# Mutating a minibinder against a Vibrio H-NS family protein

The starting design was an 81-residue minibinder of three helices, modelled against an H-NS family nucleoid-associated regulatory protein from Vibrio.

Target sequence: MDNNLKNTLLNIKNFRVAVKDFSVDELLETKEKLARLIDEAKAKAEAKKKEQEEQQRVLNEAAAILKASGLSIDMLGEHIKQSKPQKAKRPNKYQYVDENGKDRRWTGQGRTPKAIQDKLDQGAKLEDFLIQPEQ

Starting binder sequence: SMLEREVESGLAELERKLVEANPSPNVRKQIQSIIDQIRDYFYENPDLTDQELRTLIIQQKVLIMVLERVLAINKKYAPYQ

Binder helices 2 and 3 lay along the target's helical stretch from Ala47 to Leu76. Helix 1 and the later part of helix 2 met a second region, including the target's strand residues Lys102 and Arg104 and its loop around Arg111. All structures, and all judgments of whether binding rose, fell or held, came from computation rather than experiment.

Mutated residues always belong to the binder, and each step was compared with the best design so far.

## Step 1: Ile31 to Val, Tyr77 to Phe

Ile31 in helix 2 touched target Leu59. Tyr77 in helix 3 lay against target Ala47, Lys50, Glu51 and Glu54, hydrogen-bonding to the last. The predicted effect was neutral, and the starting design stayed. Both replacements kept their packing partners, so the lost hydroxyl bond seemed dispensable.

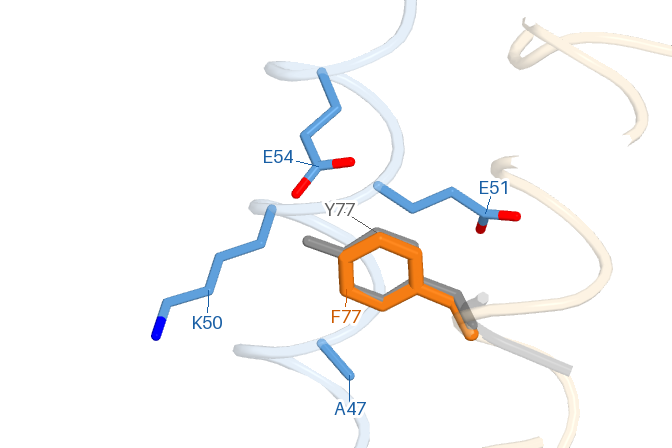
Tyr77 to Phe beside target Ala47, Lys50, Glu51 and Glu54, with the old side chain gray, the new one orange and target residues blue. Here and below, any dashes link polar atoms that lie close in one sampled model; the text goes by what most predictions agree on, which may be fewer bonds.

## Step 2: Gln32 to Asp, Val62 to Tyr, Asn74 to Gln

Gln32 grazed target Lys102, Val62 contacted target Leu66, and Asn74 hydrogen-bonded to target Gln55. The variant ranked about level and was set aside. Asp32 formed a salt bridge with Lys102 and Tyr62 added target Ala62 and Ile65, but Gln74 lost the hydrogen bond. Gains and losses may have cancelled.

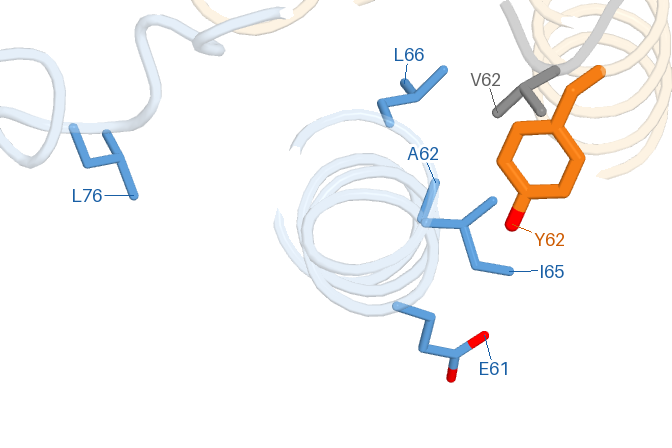
Val62 to Tyr near target Ala62, Ile65 and Leu66.

## Step 3: Gln37 to Val, Gln59 to Phe, Tyr77 to Val

Gln59 in helix 3 rested on target Met75, which Gln37 only brushed, while Tyr77 covered the target helix around Glu51. There was no clear predicted change, and nothing was kept. Val37 reached target Leu76, and Phe59 settled among target Leu66, Leu71, Ser72 and Ile73. This mostly nonpolar packing perhaps offset Val77's near-complete loss of contact.

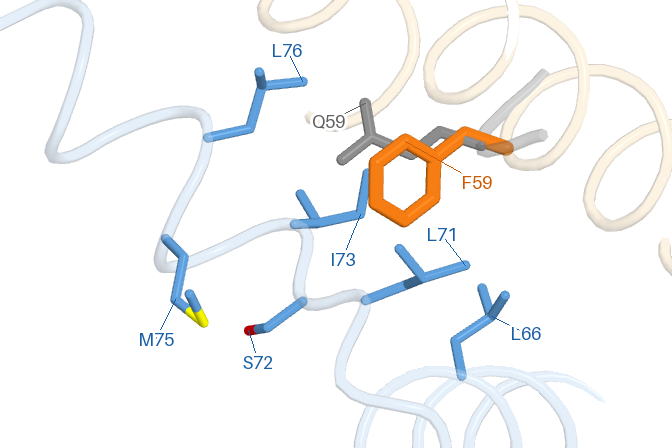
Gln59 to Phe among target Leu66, Leu71, Ser72 and Ile73.

## Step 4: Ile34 to Val, Tyr77 to Phe

Ile34 in helix 2 touched target Met75 and Leu76, and Tyr77 had its hydrogen bond to target Glu54. The pair scored level with the start, which remained in place. Val34 switched to target Ile73, and Phe77 again preserved the ring's packing without the hydroxyl.

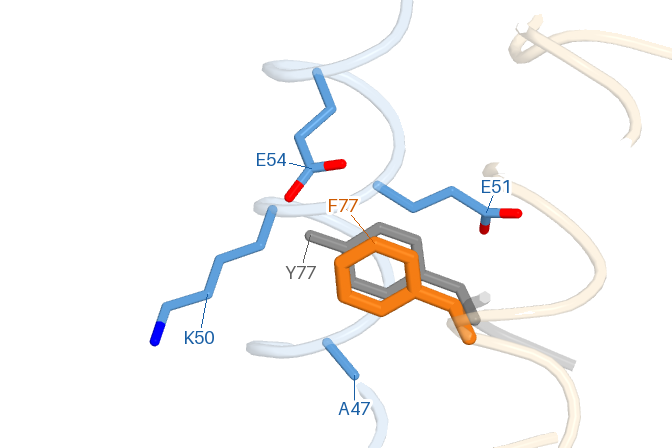
Tyr77 to Phe alongside target Ala47, Lys50, Glu51 and Glu54.

## Step 5: Val27 to Glu, Tyr43 to Asn, Leu63 to Ile

Val27 sat against target Gln55 and Gln56, and Leu63 against target Leu76. Tyr43 covered target Arg111, Thr112 and Pro113, with a backbone-to-backbone hydrogen bond to Arg111. The predicted loss was large, and the variant was dropped. No reliable binding arrangement emerged, so the cause could not be traced to particular contacts.

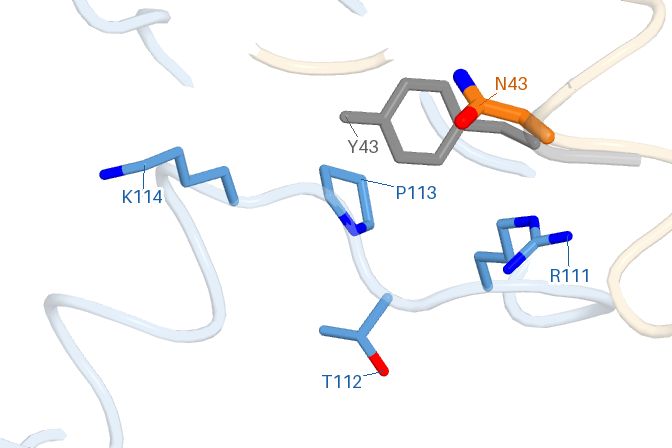
Tyr43 to Asn near target Arg111, Thr112 and Pro113, with the variant overlaid on the earlier pose.

## Step 6: Tyr43 to Leu, Leu53 to Gly, Ile73 to Leu

Tyr43 lay on the target's Arg111 loop, which Leu53 scarcely reached. Binder Ile73 touched target Glu51, Glu54 and Gln55. Predicted binding was essentially unchanged, so the start was retained. Leu43 kept the backbone bond and the Pro113 contact, suggesting that an aliphatic side chain could serve here. Gly53 had no lasting contact, and Leu73 gave up Glu51.

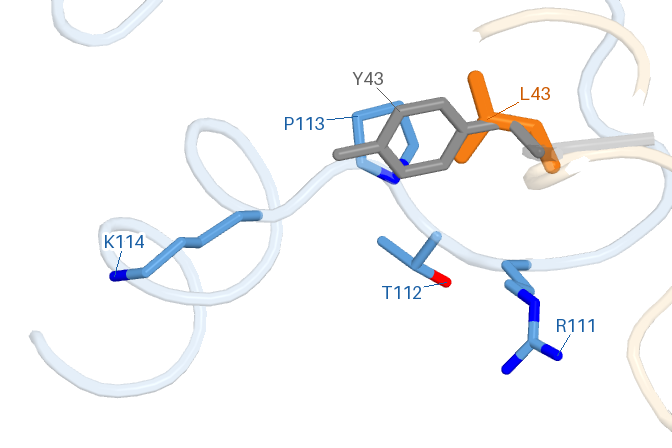
Tyr43 to Leu beside target Arg111, Thr112 and Pro113.

## Step 7: Val27 to Gln, Gln37 to Ser

Val27, early in helix 2, contacted target Gln55 and Gln56, whereas Gln37 was marginal to the interface. This variant ranked far worse and was discarded, again without a dependable pose. Steps 5 and 7 both put a longer, polar side chain at 27. Small and nonpolar probably suited that site, although neither step isolated it.

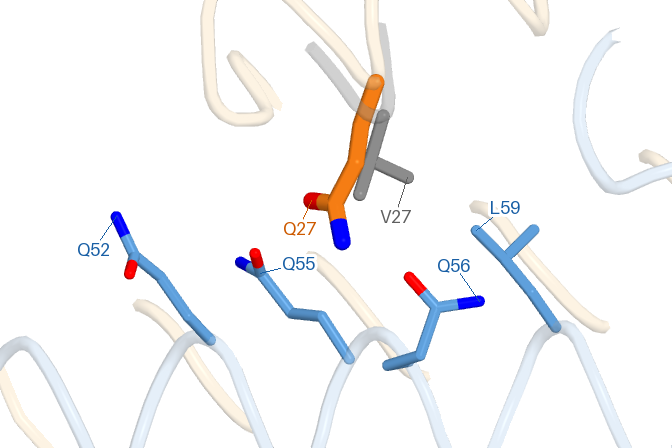
Val27 to Gln near target Gln52, Gln55, Gln56 and Leu59.

## Step 8: Ser24 to Glu, Asn26 to Ser, Tyr41 to Ile

Ser24, in the loop before helix 2, touched target Gln52 and hydrogen-bonded to target Gln55. Asn26 skimmed the same helix, and Tyr41 had no stable partner. The predicted effect was positive, and this became the best design so far.

Glu24 kept a backbone bond to Gln55 and reached target Lys48, whose positive charge may have offset the nearby target Glu51. Ile41 packed against target Ile73 and Leu76, while Ser26 stayed peripheral. Either new interaction could have contributed.

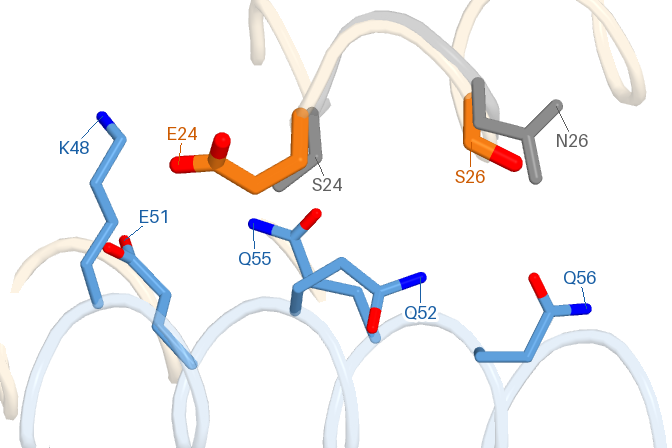
Ser24 to Glu and Asn26 to Ser near target Lys48, Glu51, Gln52, Gln55 and Gln56.

## Step 9: Phe42 to Ile, Thr55 to Pro, Ile58 to Trp

Phe42 packed against target Arg111 and bonded to it through the backbone. In helix 3, Thr55 touched target Leu76 and Ile58 touched target Leu71. The variant scored below the step 8 design and was not kept. Pro55 and Trp58 gained partners, but Ile42 almost lost Arg111. That loss, or proline's disturbance of a helix, may have outweighed the extra packing.

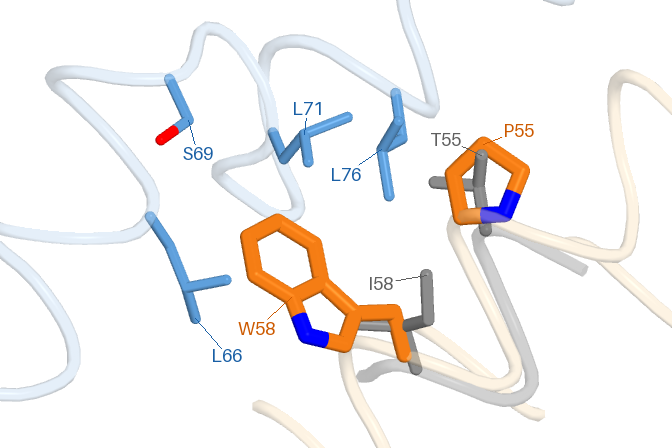
Ile58 to Trp and Thr55 to Pro near target Leu66, Ser69, Leu71 and Leu76.

## Step 10: Glu4 to Lys, Glu8 to Ile, Gln59 to Ile

In helix 1, Glu4 formed a salt bridge with target Arg111 and Glu8 touched target Lys114. Gln59 now contacted target Ile73 and hydrogen-bonded to the backbone of target Leu71. The ranking hardly moved, and the step 8 design stood. Lys4 and Ile8 disengaged, while Ile59 packed on target Leu66, Leu71 and Ile73. Either the lost contacts mattered little or this packing compensated.

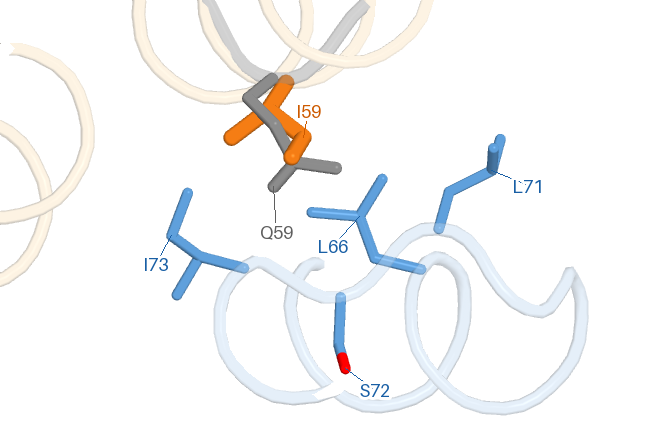
Gln59 to Ile among target Leu66, Leu71, Ser72 and Ile73.

## Step 11: Ala12 to Tyr, Gln59 to Asn

Ala12 in helix 1 barely reached target Glu99 and Asn100, and Gln59 bridged to the target's Leu71 backbone. The pair was expected to enhance affinity and became the best design so far.

Tyr12 packed against Glu99 and Asn100, with a backbone hydrogen bond to the latter. Asn59 kept the Leu71 bond and the target Ile73 contact while adding target Leu66. Nearby, binder Glu15 and Gln32 gained polar interactions with target Lys102. The larger ring and the shorter amide may both have improved the fit.

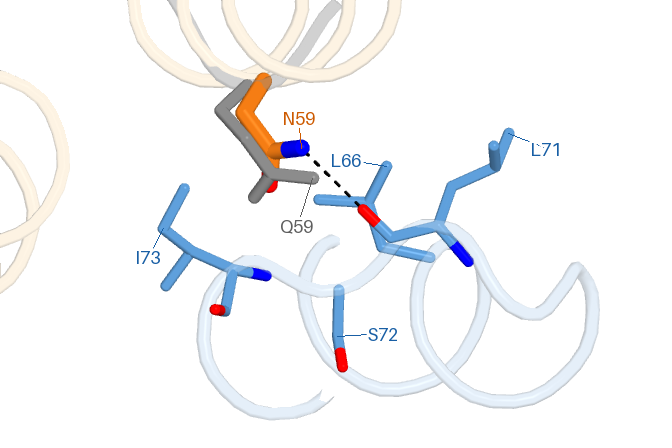
Gln59 to Asn beside target Leu66, Leu71, Ser72 and Ile73.

## Step 12: Tyr43 to Arg, Ile58 to Lys, Asn74 to Ser

Tyr43 covered the target's Arg111 loop, Ile58 touched target Leu71, and Asn74 bonded to target Gln55. The result was a predicted loss, leaving the step 11 design in place. Arg43 kept the backbone bond but lost Thr112, and Lys58 and Ser74 made only glancing contact. Positive charge beside Arg111 or the nonpolar Leu71 was plausibly unfavorable.

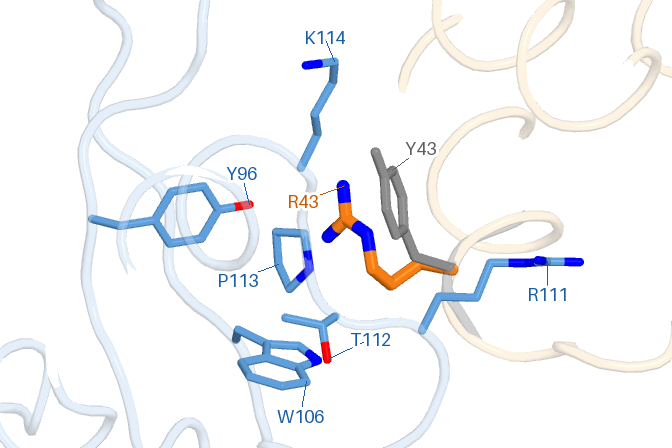
Tyr43 to Arg near target Trp106, Arg111, Pro113 and Lys114.

## Step 13: Ser9 to Ala, Val70 to Ile

Ser9 had no persistent target contact, and Val70 in helix 3 rested on target Gln55. The predicted effect was neutral, and neither mutation was adopted. Ala9 stayed uninvolved, and Ile70's extra carbon found no new partner.

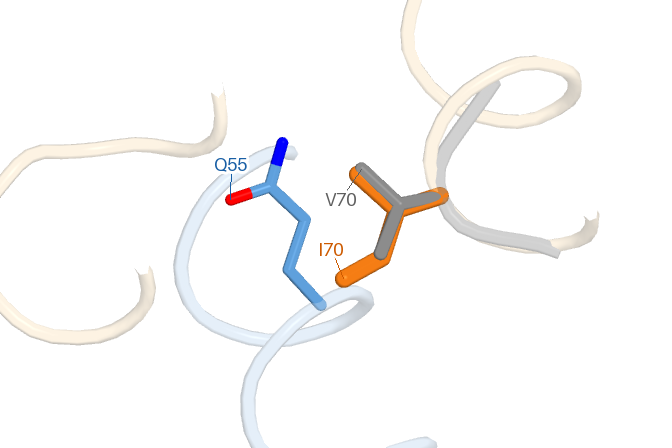
Val70 to Ile beside target Gln55.

## Step 14: Tyr12 to Ala, Glu24 to Ser, Asn59 to Arg

Tyr12 engaged target Glu99 and Asn100, Glu24 reached target Lys48, and Asn59 bonded to the target's Leu71 backbone. The variant scored far below the best design so far and was rejected. All these interactions faded or vanished, and Arg59 touched only target Leu66. Binder Thr55 and Ile58 also left Leu71, suggesting that the long, charged arginine disturbed this patch, though the two reversions may have shared the cost.

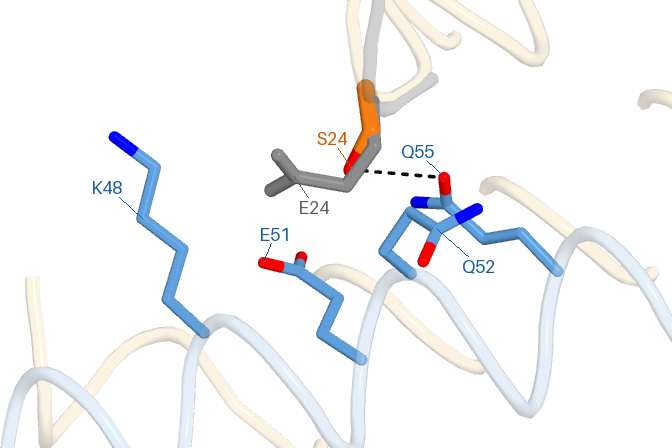
Glu24 to Ser near target Lys48, Glu51, Gln52 and Gln55.

## Step 15: Glu15 to Leu, Asn59 to Leu

Glu15 formed salt bridges with target Lys102 and Arg104, and Asn59 held its bond to target Leu71. These mutations were expected to reduce affinity and were not kept. Both leucines still packed but lost those polar links, and binder Tyr12 lost target Asn100. Because Ile59 had been tolerated earlier, removing the acid at 15 seemed the likelier cause.

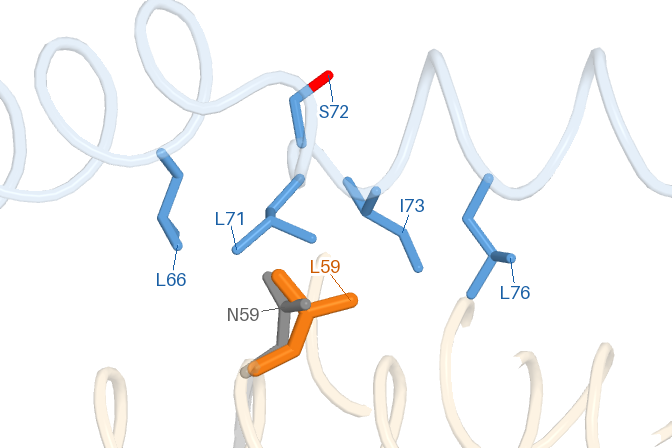
Asn59 to Leu among target Leu66, Leu71, Ser72 and Ile73.

## Step 16: Glu24 to Asp, Glu44 to Leu, Leu48 to Tyr

Glu24 touched target Lys48, Gln52 and Gln55, and Glu44 made a backbone bond to target Lys87. Leu48, in the loop after helix 2, contacted target Ile80. The predicted effect was strongly negative, so the step 11 design stayed. The shorter Asp24 missed Lys48, Leu44 lost its bond, and Tyr48 moved to target Lys84. Binder Gln37 and Ile38 also left target Ile73, hinting at wider loosening.

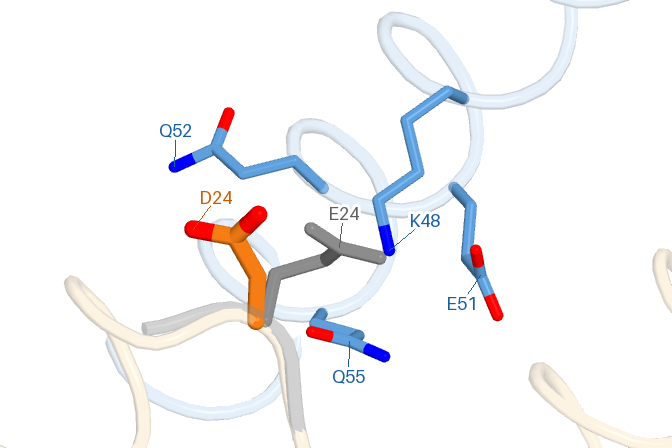
Glu24 to Asp near target Lys48, Glu51, Gln52 and Gln55.

## Step 17: Phe42 to Tyr, Leu48 to Tyr, Ile73 to Leu

Phe42 engaged target Arg111, Leu48 touched target Ile80, and binder Ile73 lay on target Glu51, Glu54 and Gln55. The variant ranked far worse and was dropped. Tyr42 kept its contacts, and Leu73 behaved as in the neutral step 6. Tyr48 again abandoned Ile80, and packing on target Ile73 and Leu76 thinned, making the bulky ring at 48 the leading suspect.

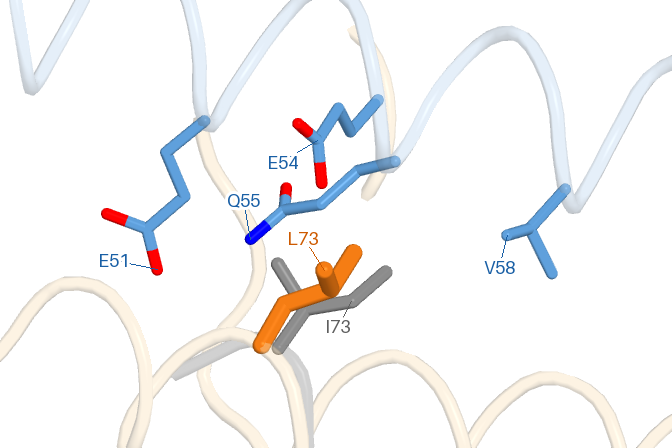
Binder Ile73 to Leu beside target Glu51, Glu54 and Gln55.

## Step 18: Tyr43 to His, Asn59 to Asp

Tyr43 and Asn59 hydrogen-bonded to the backbones of target Arg111 and Leu71, respectively. A large predicted loss followed, and the pair was discarded. The pose shifted, His43 disengaged, and Asp59 bonded to target Ser69 instead. Aspartate cannot donate a side-chain hydrogen bond as asparagine does and brings charge among leucines, but the more polar ring at 43 may also have contributed.

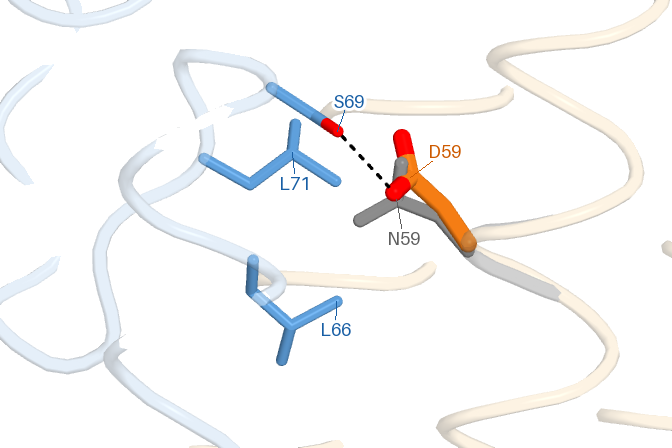
Asn59 to Asp near target Leu66, Ser69 and Leu71, with the old binder overlaid on the new pose.

## Step 19: Asp36 to Ser, Leu53 to Met, Asn59 to Arg

Asp36 had no steady partner by now, Leu53 grazed target Arg111, and Asn59 sat between target Leu66 and Ile73. The variant scored far lower and was not adopted. Ser36 and Met53 made no lasting contact, while Arg59 bonded to the backbones of target Leu71 and Ser72 and packed extensively. These contacts did not explain the result, though burying a charge may have been costly.

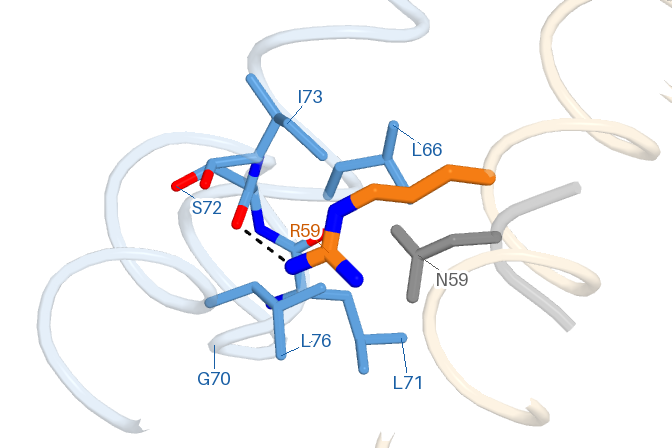
Asn59 to Arg among target Leu66, Leu71, Ser72, Ile73 and Leu76.

## What this target wants from a binder

The best design overall came from step 11 and carried Tyr12, Glu24, Ser26, Ile41 and Asn59. It ranked far better than the start, with a confidently predicted interface.

Final binder sequence: SMLEREVESGLYELERKLVEANPEPSVRKQIQSIIDQIRDIFYENPDLTDQELRTLIINQKVLIMVLERVLAINKKYAPYQ

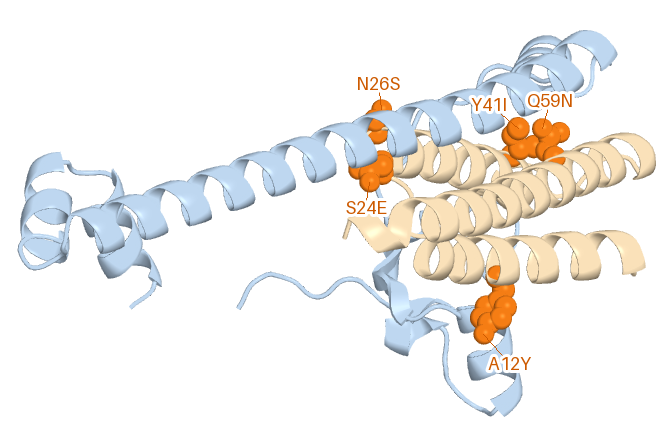
The whole final complex, with the target pale blue, the binder pale orange and the side chains that differ from the start as orange spheres.

Since mutations came in groups, single-position preferences remain inferences. Along the target's Lys48 to Leu59 stretch, the predictions favored the reach of glutamate at binder position 24 and a small nonpolar valine at 27. The hydroxyl of binder Tyr77 and the side-chain bond of Asn74 appeared optional.

Against the target's hydrophobic Leu66 to Ile80 patch, they favored aliphatic side chains at binder positions 41, 48 and 58, with a short neutral amide at 59 bonding to the backbone. Around target Glu99 to Lys114, they favored tyrosine at binder position 12, an acid at 15, phenylalanine at 42, and tyrosine or perhaps leucine at 43.

The predictions argued against either charge at binder position 59, longer polar residues at 27, tyrosine at 48, and asparagine, histidine or arginine at 43. Additional contacts alone did not guarantee a predicted gain.